# An antibody Fv against 4a-hydroxytetrahydrobiopterin dehydratase

The surface we are looking at spans two helical stretches and their neighbouring loops on 4a-hydroxytetrahydrobiopterin dehydratase from Pseudomonadota. One side is acidic, while the other mixes nonpolar side chains with glutamine and arginine. An antibody Fv covers both.

Target sequence: MNLPEGWTRNDRPPYLFRRFQFGGYGETRAFLDRLAALSEEMDYYPDISFGTTYANVTVHARNGAAIGTQDLAFARRASELAGAGSEG

Starting Fv: VH: EVQLVESGGGLVQPGGSLRLSCAASGFTLSSYKMHWVRQAPGKGLEWVASIKSRSGYTSYADSVKGRFTISADTSKNTAYLQMNSLRAEDTAVYYCARANYYEGGYFADYWGQGTLVTVSS VL: DIQMTQSPSSLSASVGDRVTITCRASQSDYVNFAWYQQKPGKAPKLLIYSDTNLQSGVPSRFSGSRSGTDFTLTISSLQPEDFATYYCQQVDYLSPIAFTFGQGTKVEIK

Computed backbone of the complex, before any changes:
């Protein structure tokens, strides 16, 4: 399984989940902005809930059938945004 | 029946402009991602530009960035490619194609028959 | 930048032959492939998407497979209407707007 670190997988229904933690609201908002740009690029819009220092991201399988290459790629790229967002 | 009909090709001098149209029927443009793909005479396929018809989000190949503009008019069910500052290497048959959002919008399941653009002095 | 290769560039075959065409991915993870058929003077036609899925209306003699970085289109028994040029398309989901076409494989009558 090619599951990115920090993510959990559910198969029924099929989704990937990760809670991201940040040092403050500025970092949280920066992550959310970059995640929005990624969604436009990949044509996928995860479910998001967030607070001052966290974001919960749920990636549902794109075709509604099973978690595929595109879903895993989105999760991987979202994780990269969290690292990049802290450092600017 | 899904159909895509390209138009607007022709002969143009280097530095000139053309506007291509892709009239869609049998589906609602706003439900799909649209692509322009070109093929120079005797050569392979080259992706040019894409638009998410619903949001208007666009992307371009490096070879055309800054010179070409893709757009869509969902009220006319038509996509467009504005080509400016044309060069000889832009000579090609230009195809429009649609892709289903369910596959991320990358796999073109229907193509038009193409319109020829010739850039020559 | 995504580097992938399609081989062979051309081949000659007889009706009834098993034909294979290969595209090698730039990396083994986070990519999918599609295959298109194009006849002279016509638009490309989608045959296979997401590595192995047969597009609706495409005959079952066409199949796609994956082994490591090699993605293969197979025609199990070549028919007269299958003489055409075939293009693979790589989509690399880790790179922005990263879809590219192979250079094509011309399948000719022997």
């Amino acid at each position: 399984m090619n599951l990115p670190e920090g993510w959990t997988r559910n198969d029924r229904p099929p989704y990937l989940f990760r809670r991201f933690q940040f040092g403050g609201y500025g970092e949280t908002r920066a992550f959310l902005d970059r995640l929005a740009a990624l969604s436009e690029e990949m044509d996928y819009y995860p479910d998001i809930s967030f607070g001052t220092t966290y974001a919960n991201v749920t990636v549902h399988a794109r075709n509604g059938a099973a978690i595929g290459t595109q879903d895993l790629a989105f999760a991987r790229r979202a994780s990269e945004l969290a690292g990049a967002g802290s450092e600017g | 029946e899904v159909q895509l009909v390209e138009s607007g090709g022709g002969l143009v001098q280097p530095g000139g402009s053309l506007r291509l149209s892709c009239a869609a029927s049998g589906f609602t443009l706003s439900s799909y991602k649209m692509h322009w793909v070109r093929q120079a005479p005797g050569k392979g396929l080259e992706w040019v530009a894409s638009i998410k018809s619903r949001s208007g989000y666009t992307s371009y190949a490096d070879s055309v960035k800054g010179r070409f503009t893709i757009s869509a008019d969902t009220s006319k069910n038509t996509a467009y490619l504005q080509m400016n500052s044309l060069r000889a290497e832009d000579t090609a048959v230009y195809y429009c194609a649609r892709a289903n959002y369910y596959e991320g919008g990358y796999f073109a399941d229907y193509w038009g028959q193409g319109t020829l653009v010739t850039v020559s002095s | 930048d995504i580097q992938m290769t399609q081989s062979p560039s051309s081949l000659s075959a007889s009706v009834g032959d098993r034909v294979t065409i290969t595209c090698r991915a730039s990396q083994s993870d986070y990519v999918n492939f599609a295959w298109y058929q194009q006849k002279p003077g016509k638009a490309p036609k989608l045959l296979i998407y997401s590595d192995t899925n047969l597009q609706s209306g495409v005959p079952s003699r066409f199949s796609g497979s994956r082994s490591g970085t090699d993605f293969t289109l197979t025609i199990s028994s070549l028919q007269p209407e299958d003489f055409a040029t075939y293009y693979c398309q790589q989509v690399d989901y880790l790179s922005p707007i990263a879809f590219t076409f192979g250079q094509g494989t011309k399948v000719e009558i022997k």

Numbering is sequential along each chain, and residues without a heavy-chain or light-chain label belong to the target. Every structure here is predicted, and every effect comes from comparing modelled interfaces rather than from measurement.

At the start, the heavy chain meets acidic E40, E41 and D43, while the light chain lies along the helix from T69 to R77. Each design is built on, and compared with, the best so far, which we call the template.

## The heavy-chain loops and their light-chain neighbours

We begin with heavy-chain Y57F and Y101H, which leave the modelled interface about as good as before. In CDR-H2, the phenylalanine keeps the tyrosine's contact with E41 and also reaches E40, suggesting that the ring alone can serve. In CDR-H3, the histidine loses the packing against D43. The starting Fv remains the template.

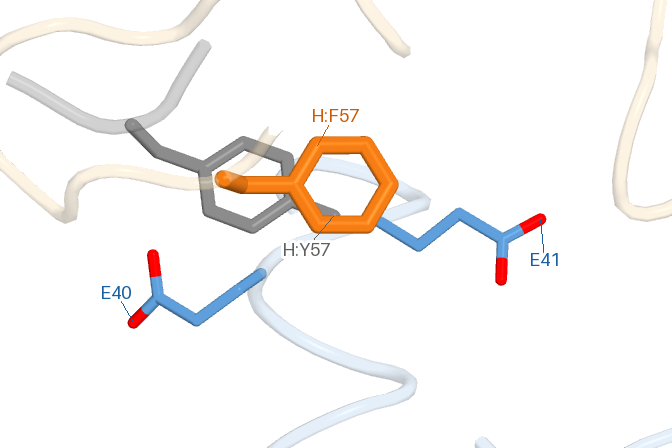
Heavy-chain Y57F, with the old side chain in gray, the new one in orange, and target E40 and E41 in blue. Dashes in these pictures mark polar contacts in a single prediction; some don't hold up in repeat predictions, and the text doesn't count them.

Next come heavy-chain E103D and light-chain A98T, together predicted to stabilize the complex. The shorter CDR-H3 acid keeps the backbone hydrogen bond to Q70, and heavy-chain Y101 gains one to R62. The CDR-L3 position has no steady target contact before or after. The benefit may be indirect, through loop shape, and we cannot credit either edit alone. Both enter the template.

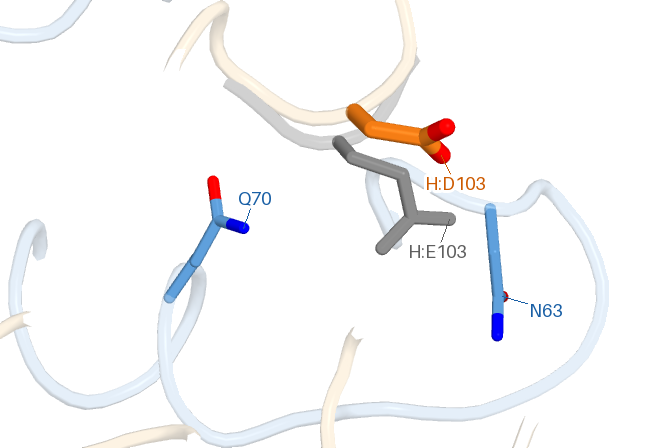
Heavy-chain E103D beside target N63 and Q70.

With heavy-chain Y106Q and light-chain Y30F and N32Q, the modelled interface deteriorates. Heavy-chain Q106 hydrogen-bonds to D43, where the tyrosine only grazed the target. In CDR-L1, light-chain F30 keeps the ring contacts, while light-chain Q32 trades packing and a hydrogen bond at T69 for a bond to Q70. The new polar contacts may not repay the loss at T69. We keep the template.

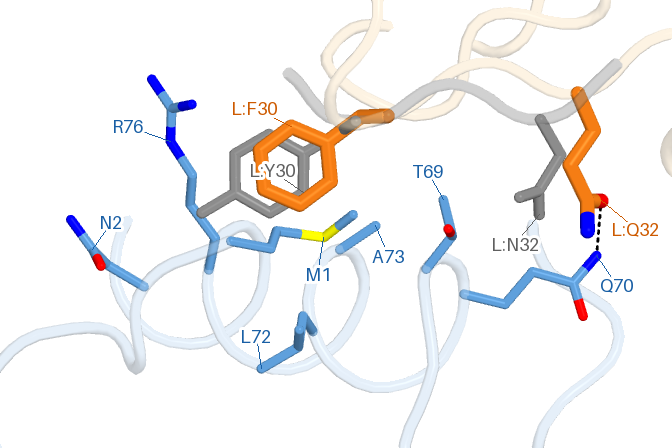
Light-chain Y30F and N32Q near target M1, T69, Q70, L72, A73 and R76.

## CDR-H2 at the acidic patch

Heavy-chain K52S, on its own, is expected to enhance affinity. The lysine forms salt bridges with E40 and D43, and hydrogen-bonds to Y45 and the E40 backbone. Serine replaces all that with a hydrogen bond to D43, while heavy-chain Y102 gains one to the N63 backbone. These contacts do not readily explain the gain. The serine carries forward.

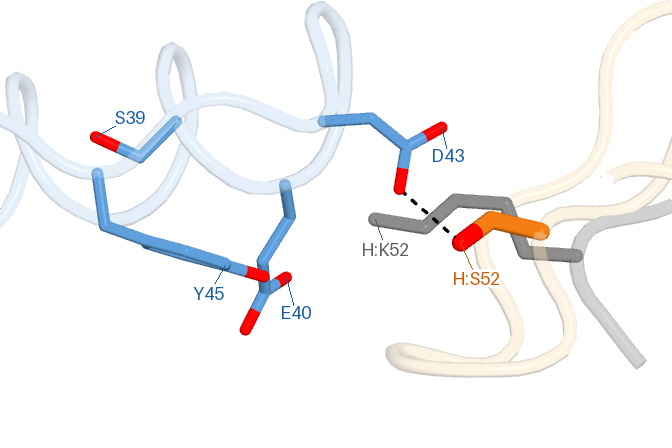
Heavy-chain K52S with target S39, E40, D43 and Y45.

Now take heavy-chain L29I and S52K with light-chain F99Y, a combination predicted to be advantageous. The lysine recovers its network, and heavy-chain S55 regains a hydrogen bond to E40. The other edited positions, in CDR-H1 and CDR-L3, make no lasting target contact. Since serine has just outperformed lysine, they may help by supporting the loops, though nothing isolates their effect. This design becomes the template.

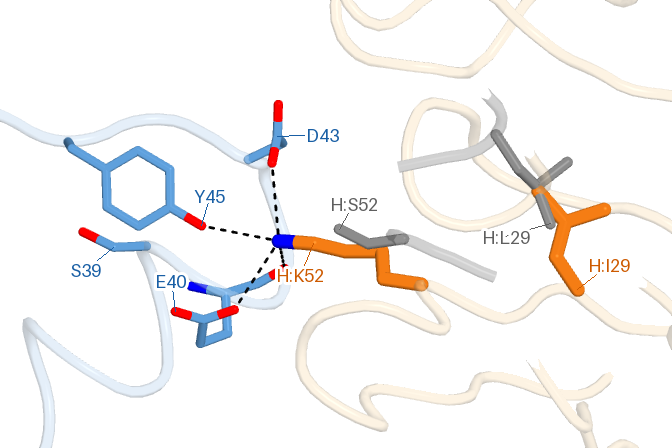
Heavy-chain S52K and L29I, shown with target S39, E40, D43 and Y45.

## Around D43 and across to CDR-L1

Pairing heavy-chain Y101D with light-chain Y30A is predicted to destabilize the complex. The aspartate loses the tyrosine's contacts with D43 and R62, and brings negative charge toward an acidic patch. Light-chain Y30 lies across M1, L72, A73 and R76, whereas the small alanine reaches only M1. Either loss could matter, and neither edit is kept.

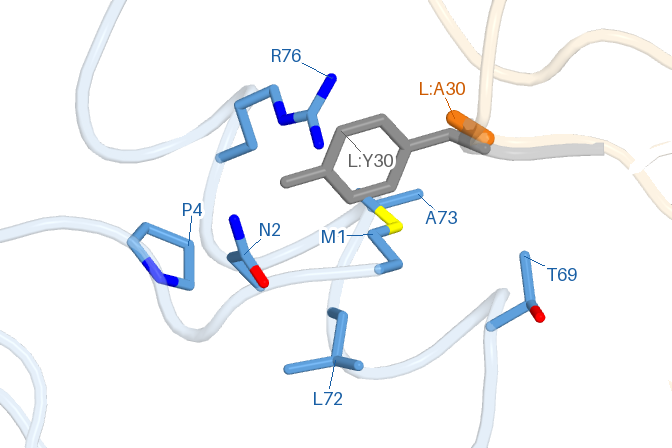
Light-chain Y30A facing target M1, L72, A73 and R76.

For heavy-chain K52L and G104L, we expect reduced affinity. Heavy-chain L52 rests against D43 but cannot make the lysine's polar bonds. Heavy-chain L104 gains packing against R62, yet heavy-chain D103 loses its bond to Q70, perhaps because replacing glycine constrains CDR-H3. The template stands.

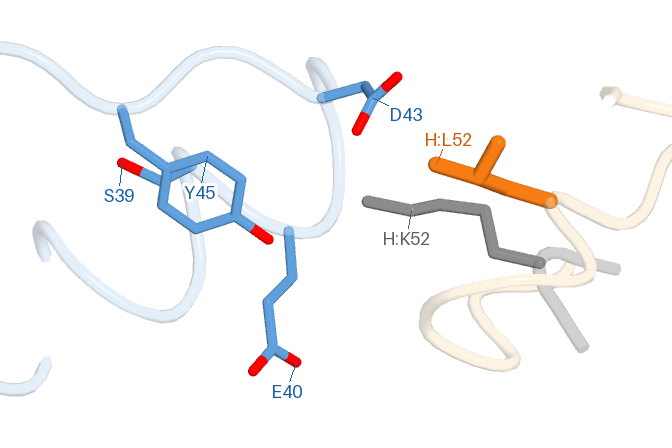
Heavy-chain K52L beside target S39, E40, D43 and Y45.

Heavy-chain Y101E with light-chain Y30F is predicted to be damaging. Glutamate, like aspartate, gives up D43 and R62, so a longer acid appears no better suited here. The phenylalanine still covers L72, A73 and R76 but lets go of M1. We set both edits aside.

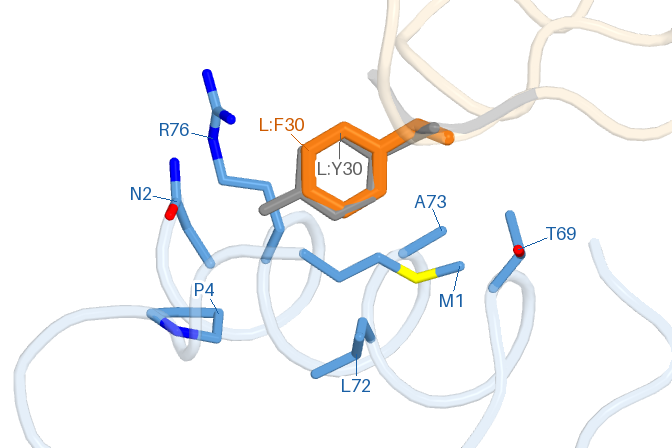
Light-chain Y30F near target M1, L72, A73 and R76.

## The light chain along the helix

Combine heavy-chain Y57F with light-chain Y30W and N32T, and the modelled interface deteriorates sharply. The phenylalanine retains E40 and E41, the threonine retains T69, and the tryptophan loses only M1. The larger ring may fit poorly, but the contacts do not account for so large a drop. Nothing carries forward.

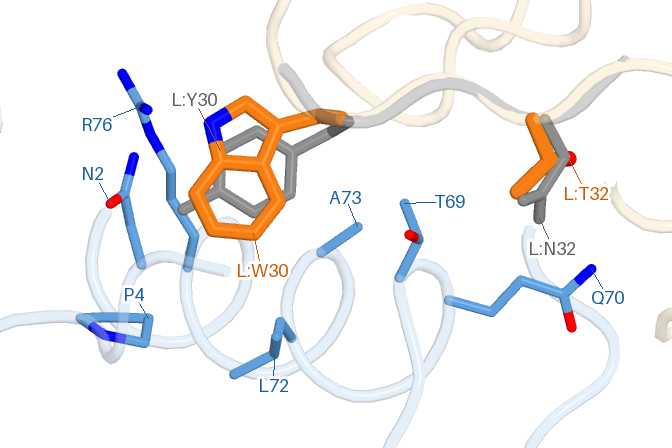
Light-chain Y30W and N32T with target T69, Q70, L72, A73 and R76.

Heavy-chain Y101F and light-chain Y93R together are expected to reduce affinity greatly. In the template, light-chain Y93 of CDR-L3 nestles against M42, T69, Q70 and A73, with a hydrogen bond to Q70 and a backbone bond to R77. A flexible, charged arginine may suit that site badly, but this design cannot be placed reliably on the target, so its contacts are unknown. The template is unchanged.

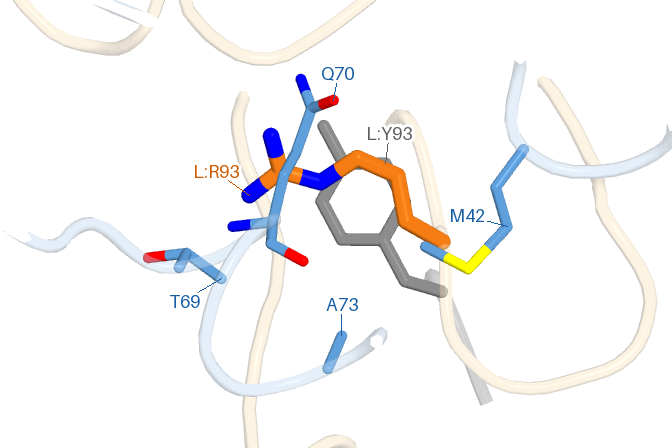
Light-chain Y93R laid onto the template's pose, with target M42, T69, Q70 and A73.

Light-chain Y30F and S95G are predicted to destabilize the complex substantially. The ring loses M1 and R76, and heavy-chain Y101 loses its packing against D43. The glycine makes a backbone hydrogen bond to R77, which the serine only brushed, but may also loosen CDR-L3. We retain neither edit.

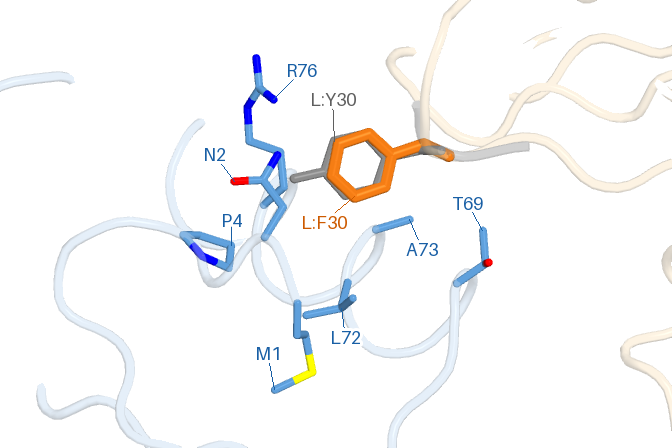
Light-chain Y30F alongside target M1, L72, A73 and R76.

Light-chain N32H alone is predicted to be severely damaging. Histidine keeps the asparagine's contact with T69 and extends to Q70, while heavy-chain D103 loses its backbone bond to that same glutamine. Plausibly, the ring crowds a spot where both chains meet the target, and new packing at M42 fails to compensate. The asparagine stays.

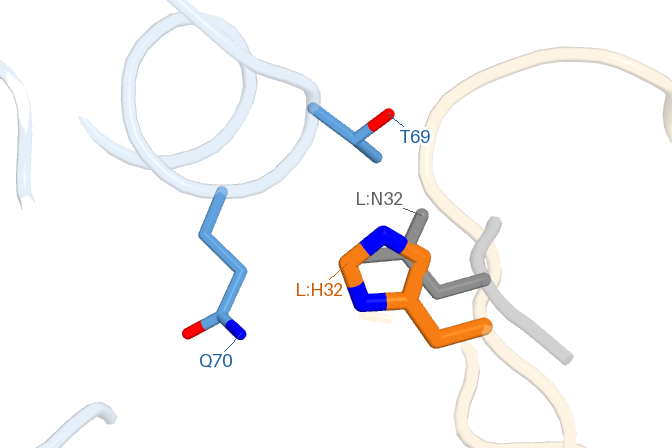
Light-chain N32H beside target T69 and Q70.

## CDR-L3 and the flanking loops

With heavy-chain D103N and light-chain D29W and Y93A, expected affinity falls steeply. Alanine removes the ring that lies against the helix, and tryptophan adds bulk at a position that hardly meets the target. The missing ring is a reasonable suspect, but the edits come together and the pose is too uncertain to interpret. We stay with the template.

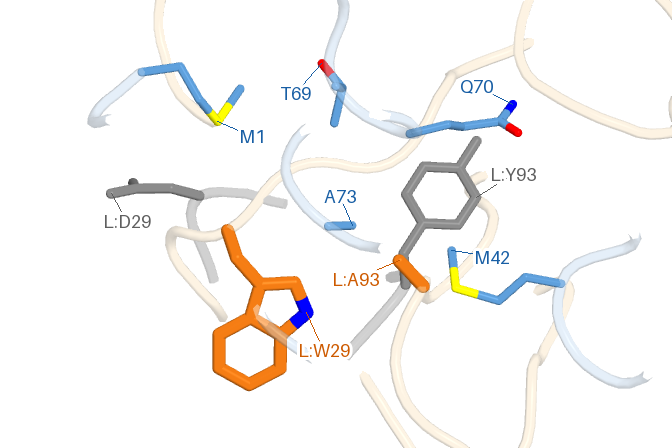
Light-chain Y93A and D29W laid onto the template's pose, with target M1, M42, T69, Q70 and A73.

Heavy-chain K52H and Y57H, joined by light-chain D29S, are predicted to destabilize the complex. Heavy-chain H52 touches D43 without the lysine's salt bridges or hydrogen bonds, and heavy-chain H57 keeps E41 but loses E40. The light-chain position remains peripheral, so the cost probably lies at the acidic patch. These edits are dropped.

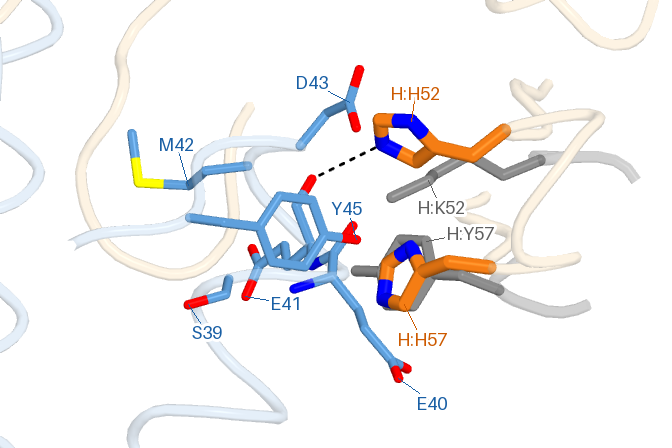
Heavy-chain K52H and Y57H near target E40, E41, D43 and Y45.

Under light-chain Y93L alone, the modelled interface deteriorates. Leucine preserves the packing along T69, Q70 and A73 and the backbone bond to R77, but loses M42 and the hydrogen bond to Q70. Tyrosine's reach and hydroxyl seem to add something beyond nonpolar bulk, and we keep it.

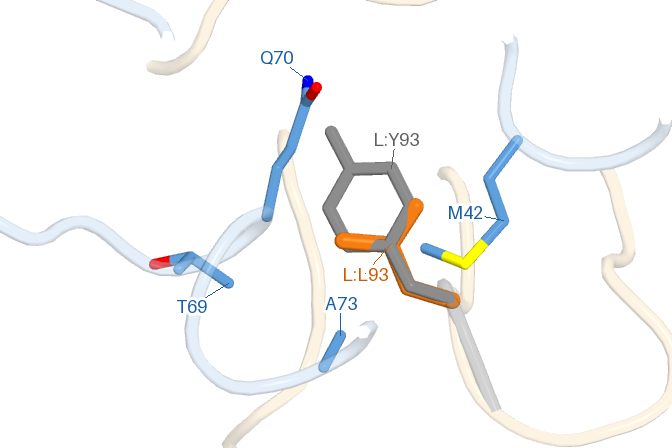
Light-chain Y93L with target M42, T69, Q70 and A73.

## The whole interface

The best design carries heavy-chain L29I and E103D and light-chain A98T and F99Y. Its interface is modelled with confidence, and its complex is predicted to be far more stable than the starting one.

Final Fv: VH: EVQLVESGGGLVQPGGSLRLSCAASGFTISSYKMHWVRQAPGKGLEWVASIKSRSGYTSYADSVKGRFTISADTSKNTAYLQMNSLRAEDTAVYYCARANYYDGGYFADYWGQGTLVTVSS VL: DIQMTQSPSSLSASVGDRVTITCRASQSDYVNFAWYQQKPGKAPKLLIYSDTNLQSGVPSRFSGSRSGTDFTLTISSLQPEDFATYYCQQVDYLSPITYTFGQGTKVEIK

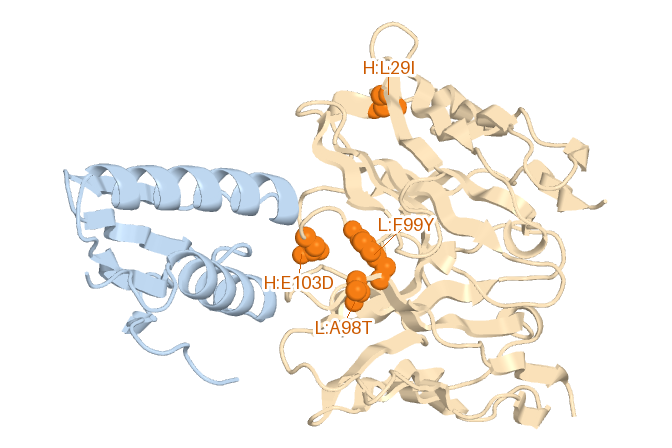
The final complex, with the target in pale blue, the binder in pale orange, and side chains that differ from the start as orange spheres.

So what does this target want? Along the T69 to R77 helix, the predictions favor tyrosine at light-chain 93 and a compact asparagine at light-chain 32, each supported by a single edit. They also favor tyrosine at light-chain 30, although its replacements always come with other edits.

At the acidic patch, they favor a polar partner for D43 at heavy-chain 52, either lysine or serine, and a tyrosine or phenylalanine ring at heavy-chain 57. In CDR-H3, the favored design keeps heavy-chain Y101 against D43 and the backbone bond from heavy-chain D103 to Q70.

The predictions argue against crowding Q70 or replacing the light-chain tyrosines on the helix and, less directly, against acids at heavy-chain 101. They favor preserving those contacts while making conservative changes in the loops around them.